# An antibody Fv against a putative Se/S carrier protein

The surface we are covering is a stretch of beta strands, bordered by a helix and several loops, on a putative Se/S carrier protein-like domain-containing protein from Bacillota. Both the structures and the verdicts on whether binding rises, falls or holds come from computation, not measurement.

Here is the target: MTYFSTFFTHSGAIKFSKLCIDKGIPSDSGPVPRKLSSNCGIGVKFEYDGPHEDLYTEDMERVYTLENNVYTLIADYD

And here is the starting antibody: VH: QVQLVESGGGVVQPGRSLRLSCAASGFTFDDHYMHWVRQAPGKGLEWVAVMSESGSYSDYVDSVKGRFTISRDNSKNTLYLQMNRLRAEDTAVYYCARHADVDWLSSSFDSSGGLDVWGQGTTVTVSS VL: DIQMTQSPSSLSASVGDRVTITCRASQGIKKKLGWYQQKPGKAPKRLIYAASKLESGVPSRFSGSGSGTEFTLTISSVQPEDFVTYYCLQSLNFTLTFGGGTKVEIK

Modelled complex:
């Protein structure tokens, strides 16, 4: 499943990106689209064969799936 | 047409301050991370600072930390660089640059990043 | 911090030559590498993004390759307007690093 997560802090997003690299999870980080509204403006796209809760960190703000060419909000930790 | 225009450069003595401005037009300014990049005479490009689209995140090259402050006013489509305690080594052309957009709905993991739009630069000269 | 080592710092070529410029990153940066051209007195212009993708309007004689730590810009047949300076830029995160630049000079 392909996810996009926003984070409360830039350092939290960077830490999550490193976790993806260490676990061999395909990932990419960058600016959050205007329409999603994020406090810190950084997000991470990642591909994980399982529920996103396996990768939960306390800096996760919102999690979306990227299916059918749309963002679908599936978790809101704010 | 997408455009960035820097201003506020000049000749100043060491220890003085300058504030640079970068006026943006032709795009939605508050959707973009923005950067300052400088180039000393006859030298290469050096990244200076970044600011997130909302202004909630910023970072700097080590040599300017504590002296320079990046800021933005999204209501005026303007990016700023406040430069305090200027040194001779801060002498450079200062460019404003836009961080490239990412389409996260694409099937690739190759977000473009980098700097897709540049201003013409404004010159800062710090000399005794 | 991610260091970018660009080589050579300068090179000489004749019109029609194949020119190769390299950048090495101090750590893996995936394909988060751009190539920029700067003419004297002008702002830089992006030629290549994502290591290998041509910016719109850039001539096809420019190509980029690489991933991870090693990257190459190639000009297949150098033209008179190409005798200028080139920079690589890593953009893995929001704190960016330029290579030292390569001045391409006419022989």
């Amino acid at each position: 499943m392909t996810y996009f997560s926003t984070f409360f802090t830039h350092s939290g997003a960077i830490k999550f990106s490193k976790l993806c690299i260490d676990k061999g999870i395909p990932s990419d980080s960058g600016p959050v689209p205007r329409k999603l509204s994020s406090n810190c403006g950084i997000g991470v796209k990642f591909e994980y064969d399982g529920p996103h809760e396996d990768l939960y960190t306390e800096d996760m703000e919102r999690v979306y799936t990227l299916e059918n060419n749309v963002y679908t909000l599936i978790a809101d930790y704010d | 047409q997408v455009q960035l225009v820097e201003s506020g450069g000049g000749v100043v003595q060491p220890g003085r301050s300058l504030r640079l401005s970068c006026a943006a037009s032709g795009f939605t300014f508050d959707d973009h991370y923005m950067h300052w990049v400088r180039q000393a005479p006859g030298k290469g490009l050096e990244w200076v600072a970044v600011m997130s689209e909302s202004g909630s995140y910023s970072d700097y090259v080590d040599s300017v930390k504590g002296r320079f402050t990046i800021s933005r006013d999204n209501s005026k489509n303007t990016l700023y660089l406040q430069m305090n305690r200027l040194r001779a080594e801060d002498t450079a052309v200062y460019y404003c640059a836009r961080h490239a957009d990412v389409d996260w709905l694409s099937s690739s993991f190759d977000s473009s990043g980098g700097l897709d739009v540049w201003g013409q630069g404004t010159t800062v000269t710090v000399s005794s | 911090d991610i260091q970018m080592t660009q080589s050579p710092s300068s090179l000489s070529a004749s019109v029609g030559d194949r020119v190769t410029i390299t950048c090495r990153a101090s750590q893996g940066i995936k394909k988060k590498l751009g190539w920029y051209q700067q003419k004297p007195g002008k702002a830089p212009k992006r030629l290549i993004y994502a290591a290998s993708k041509l910016e719109s309007g850039v001539p096809s004689r420019f190509s980029g390759s690489g991933s991870g730590t090693e990257f190459t810009l190639t000009i297949s047949s150098v033209q008179p307007e190409d005798f200028v300076t080139y920079y690589c830029l890593q953009s893995l995160n929001f704190t960016l690093t330029f290579g030292g630049g390569t001045k391409v000079e006419i022989k």

Numbering runs sequentially along each chain. At the outset, heavy-chain CDR3 lies across the strands, while heavy-chain Asp30 and Asp31 form salt bridges with target Arg34. We build each candidate from the current lead and compare the two.

## 1. Both CDR3 loops and light-chain CDR1

We begin with alanine in place of heavy-chain Ser106, leucine in place of heavy-chain Phe109, serine in place of light-chain Lys32 and phenylalanine in place of light-chain Leu92. The candidate scores far below the start. No reliable pose emerges. Losing the lysine's salt bridge to target Asp28 may matter, but we cannot separate the four swaps.

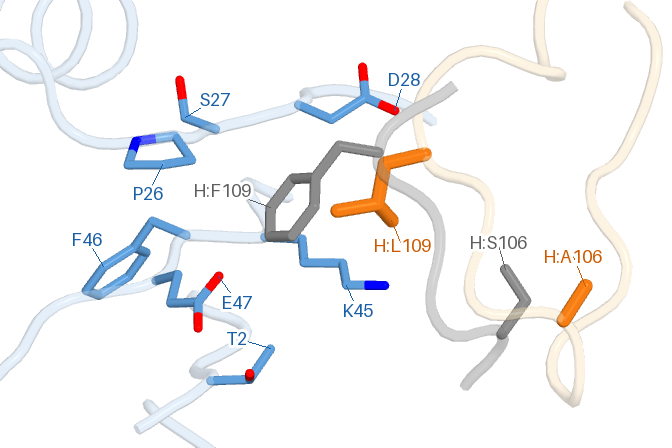
Heavy-chain Leu109 and Ala106 overlaid on the earlier pose near target Asp28 and Lys45, with old side chains gray, new ones orange and target residues blue. Dashes in these pictures mark polar contacts in a single prediction; the text counts only contacts that most of the models share.

## 2. Heavy-chain 109 and light-chain 93

Leucine in place of heavy-chain Phe109, now with aspartate in place of light-chain Asn93, is predicted to improve binding. Leucine keeps the ring's contacts with target Pro26, Ser27, Lys45 and Glu47, trading Phe46 for Asp28. The aspartate brushes target Ile14, where asparagine brushed Ser29. Either swap could be responsible, and both go forward.

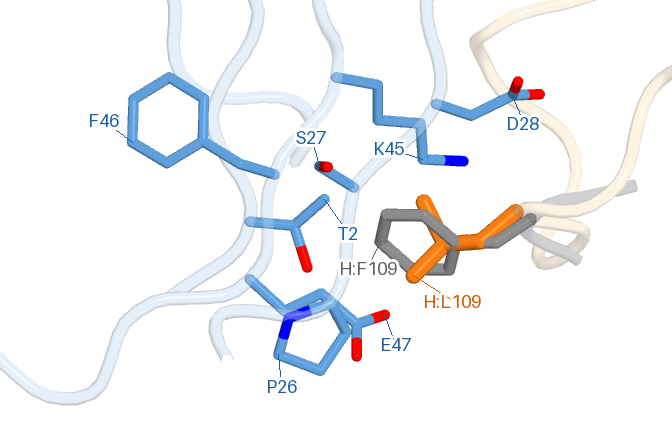
Leucine in place of heavy-chain Phe109, beside target Pro26, Lys45 and Glu47.

## 3. Light-chain 94

Serine in place of light-chain Phe94 gives a predicted loss. The ring rests against target His10, Gly30, Pro31 and Ile42, whereas serine offers a hydrogen bond to His10. That bond apparently cannot repay the lost packing.

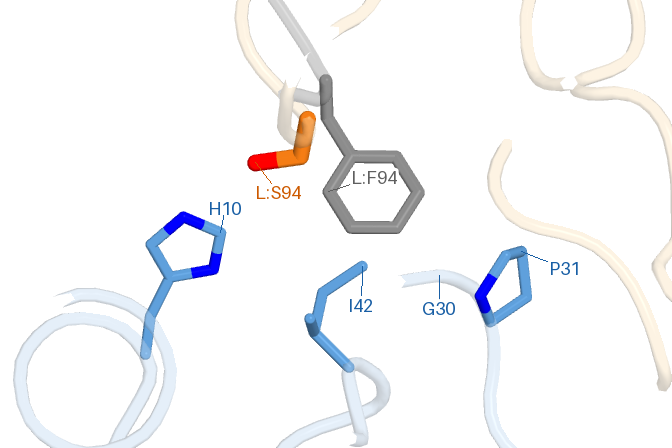
Serine in place of light-chain Phe94, near target His10, Pro31 and Ile42.

## 4. Heavy-chain CDR2 and both CDR3 loops

The heavy chain takes tyrosine in place of Ser56 and aspartate in place of Ser108; the light chain takes leucine in place of Phe94 and asparagine in place of Thr95. This candidate comes out ahead in the prediction, and we keep all four.

Where serine only grazed target Asn39, the tyrosine meets Ser37 and Ser38 and hydrogen-bonds to the Val32 backbone. The leucine settles on target Gly41 and Ile42, the asparagine adds contact with target His10, and the aspartate stays peripheral. Heavy-chain Glu53 also engages target Arg34. Broader loop coverage plausibly helps, but credit belongs to the set.

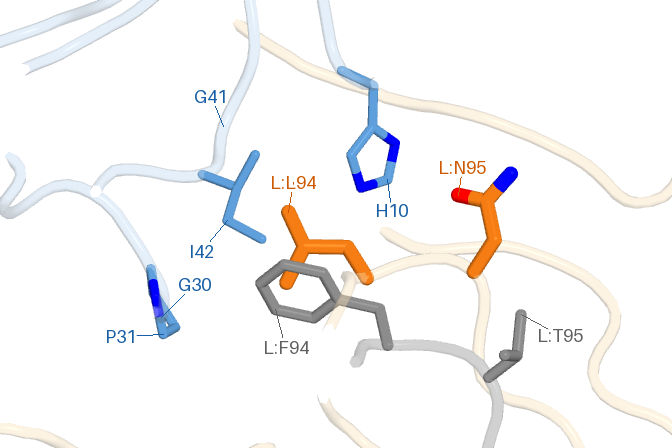
The new light-chain Leu94 and Asn95, with target His10, Gly41 and Ile42.

## 5. Heavy-chain 30 and 109

With isoleucine in place of heavy-chain Asp30 and valine in place of heavy-chain Leu109, we get a much poorer predicted binder. Isoleucine touches target Arg34 but cannot keep the salt bridge, and the shorter valine scarcely reaches the strands that leucine covers. Both could contribute.

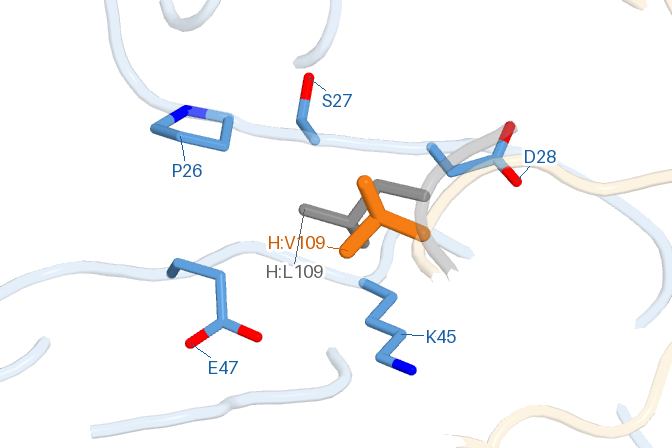
Valine in place of heavy-chain Leu109, near target Ser27, Asp28 and Lys45.

## 6. Light-chain 30

Asparagine in place of light-chain Lys30 scores above the current lead and is carried forward. Both residues lie against target Ile21 and hydrogen-bond to target Ser27, so the local contacts do not explain the gain. Elsewhere, the backbone of heavy-chain Asp30 picks up a hydrogen bond to target Arg34.

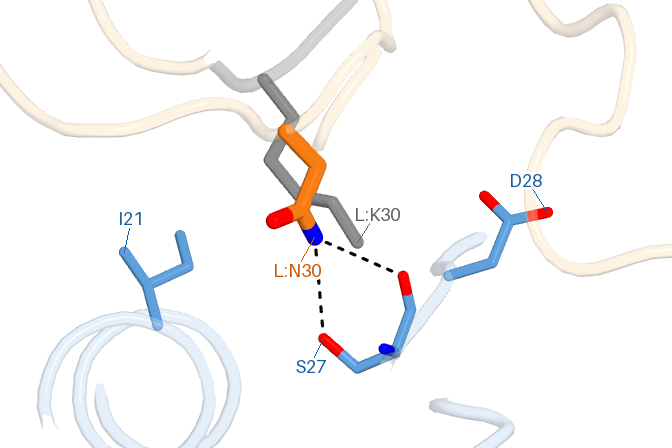
Asparagine in place of light-chain Lys30, with target Ile21, Ser27 and Asp28.

## 7. Heavy-chain CDR1 and both CDR3 loops

Now take asparagine in place of Asp30, glycine in place of Tyr33 and serine in place of Leu109 on the heavy chain, plus glutamine in place of light-chain Leu94. The predicted loss is large, and the complex cannot be placed with confidence. Three packing side chains go at once, including a tyrosine bonded to the target backbone, which probably strips away too much support.

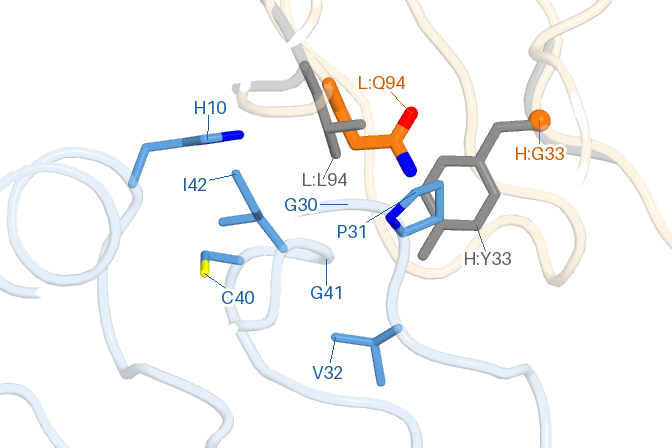
Light-chain Gln94 and heavy-chain Gly33 overlaid on the earlier pose, near target Pro31, Gly41 and Ile42.

## 8. Heavy-chain 109 and light-chain 94

Phenylalanine in place of both heavy-chain Leu109 and light-chain Leu94 comes out far behind in the prediction. Each restored ring touches more target residues than its leucine does. Yet heavy-chain Tyr33 and Glu53 lose their hydrogen bonds to the target backbone, suggesting that the extra bulk disturbs the neighbouring fit.

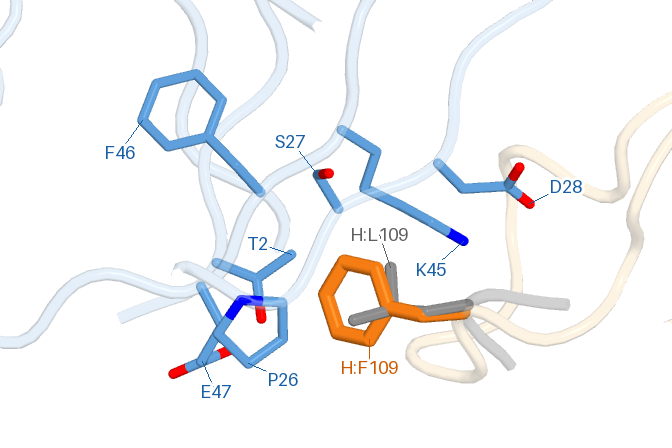
Phenylalanine in place of heavy-chain Leu109, beside target Lys45, Phe46 and Glu47.

## 9. Light-chain 94

Serine in place of light-chain Leu94 is predicted to impair binding severely. It retains contact with target Ile42 but gives up Gly41, and heavy-chain Glu53 lets go of target Arg34. Serine trails both phenylalanine and leucine here, so we infer that this spot needs hydrophobic substance.

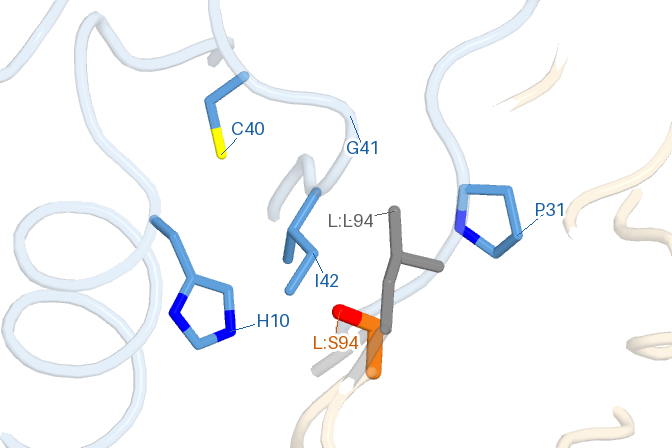
Serine in place of light-chain Leu94, near target His10, Gly41 and Ile42.

## 10. Three heavy-chain loops and light-chain 94

Here we have phenylalanine in place of each of heavy-chain Tyr33, Tyr57 and Leu105, and glutamate in place of light-chain Leu94. The candidate scores far below the current lead. Without its hydroxyl, heavy-chain residue 33 no longer bonds to the backbone of target Val32 and Gly41. Heavy-chain Phe57 shifts to target His10, heavy-chain Phe105 misses target Leu66, and the glutamate puts a charge against nonpolar target Ile42. Any of these might be costly.

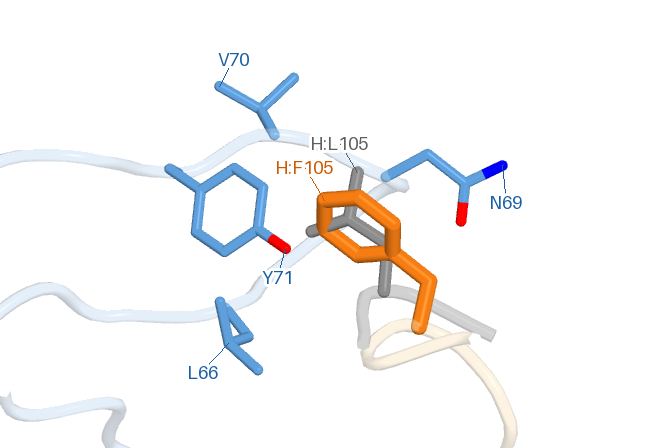
Phenylalanine in place of heavy-chain Leu105, with target Leu66, Asn69, Val70 and Tyr71.

## 11. Light-chain 29

Histidine in place of light-chain Ile29 makes a much poorer predicted binder. Isoleucine only skims target Ile21, and histidine has no consistent target contact. Neighbouring light-chain Asn30 also loses its packing against Ile21. These changes seem small for such a drop; perhaps the isoleucine supports the loop's shape.

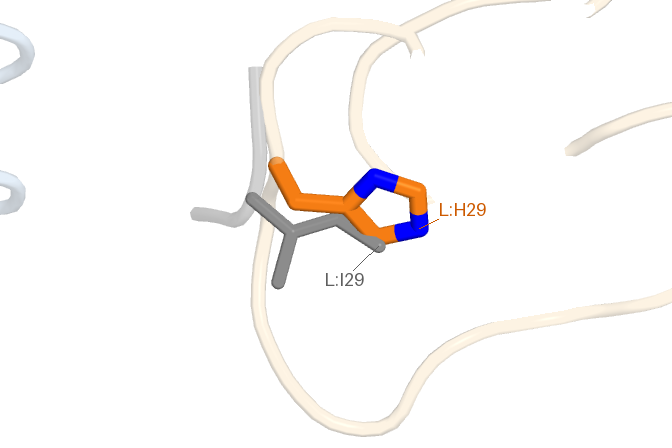
Histidine in place of light-chain Ile29, with no target residue near enough to show.

## 12. Heavy-chain 109

Glycine in place of heavy-chain Leu109 brings a large predicted loss. The position's packing across the strands disappears, along with the backbone hydrogen bond from heavy-chain Ser107 to target Lys45. This lone swap suggests that leucine anchors the loop, although glycine's flexibility may add to the cost.

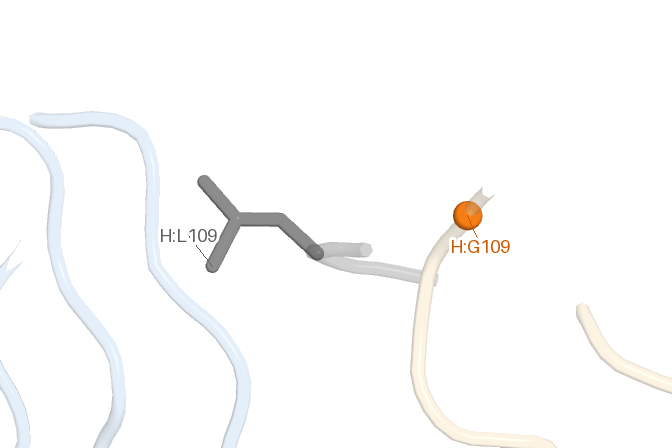
Glycine in place of heavy-chain Leu109, with the old binder overlaid on the new pose and no target residue near enough to show.

## 13. Heavy-chain 99

Isoleucine in place of heavy-chain His99 comes out behind in the prediction. Both sit against target Pro31, so the cause may be indirect: heavy-chain Tyr33 leaves that proline for target His10 and Ile42, and loses its bond to the target's Val32 backbone.

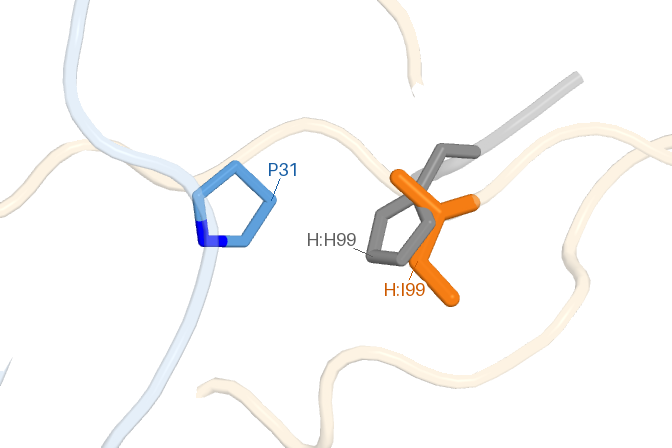
Isoleucine in place of heavy-chain His99, beside target Pro31.

## 14. Heavy-chain 109 and 113

Phenylalanine in place of heavy-chain Leu109, with asparagine in place of heavy-chain Gly113, is predicted to impair binding. The ring adds target Phe46, and the asparagine bonds to the backbone of target Ser29, where glycine made no regular contact. The loop's backbone bonds to target Lys45 also rearrange. Added contacts, we see, need not mean a better fit.

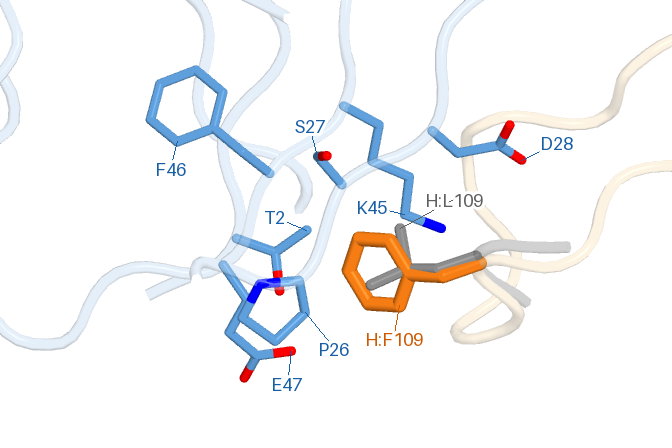
Phenylalanine in place of heavy-chain Leu109, near target Pro26, Lys45 and Phe46.

## 15. Heavy-chain 33

Glutamine in place of heavy-chain Tyr33 scores below the current lead. It still touches target Pro31 and bonds to the Gly41 backbone, but loses the packing on Gly41 and the bond to Val32. A flexible amide seems only a partial substitute for a ring that holds a hydroxyl in position.

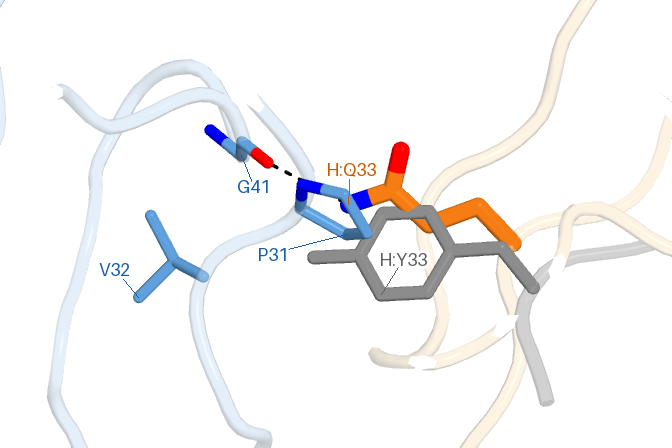
Glutamine in place of heavy-chain Tyr33, with target Pro31, Val32 and Gly41.

## What this target wants

The best design is candidate 6, which also carries the swaps of candidates 2 and 4. It is a far better predicted binder than the start, with an interface modelled at moderate confidence.

Here is its sequence: VH: QVQLVESGGGVVQPGRSLRLSCAASGFTFDDHYMHWVRQAPGKGLEWVAVMSESGYYSDYVDSVKGRFTISRDNSKNTLYLQMNRLRAEDTAVYYCARHADVDWLSSDLDSSGGLDVWGQGTTVTVSS VL: DIQMTQSPSSLSASVGDRVTITCRASQGINKKLGWYQQKPGKAPKRLIYAASKLESGVPSRFSGSGSGTEFTLTISSVQPEDFVTYYCLQSLDLNLTFGGGTKVEIK

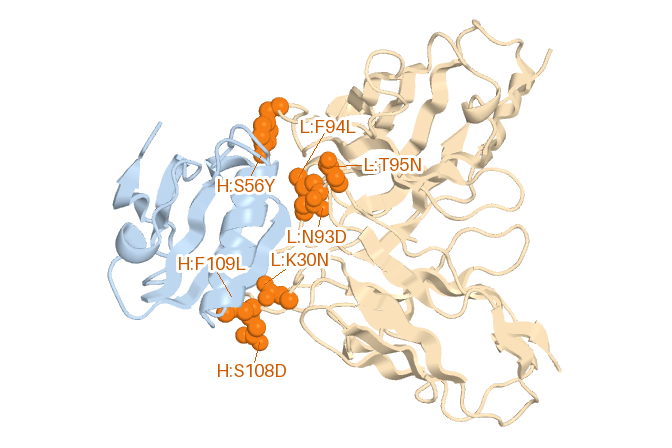
The final complex, with the target pale blue, the binder pale orange and side chains that differ from the start as orange spheres.

The predictions favor medium-sized hydrophobic side chains at two sites: heavy-chain Leu109 on the strands, and light-chain Leu94 on target Gly41 and Ile42. They also favor heavy-chain Tyr33, which both packs and bonds to the target backbone, along with heavy-chain His99, light-chain Ile29 and the neutral, polar light-chain Asn30.

Heavy-chain Trp104 provides a broad aromatic footprint, though no candidate tests it, and heavy-chain Leu105 covers the loop around target Val70. Charges pair up as well: heavy-chain Asp31 with target Arg34, and light-chain Lys32 with target Asp28.

The predictions argue against small or polar residues at heavy-chain 109 and light-chain 94. Phenylalanine also looks less suitable than leucine at both, though that comparison always involves other swaps. Finally, they favor keeping the hydrogen bonds from heavy-chain Tyr33 and Glu53 to the target backbone over simply adding bulk.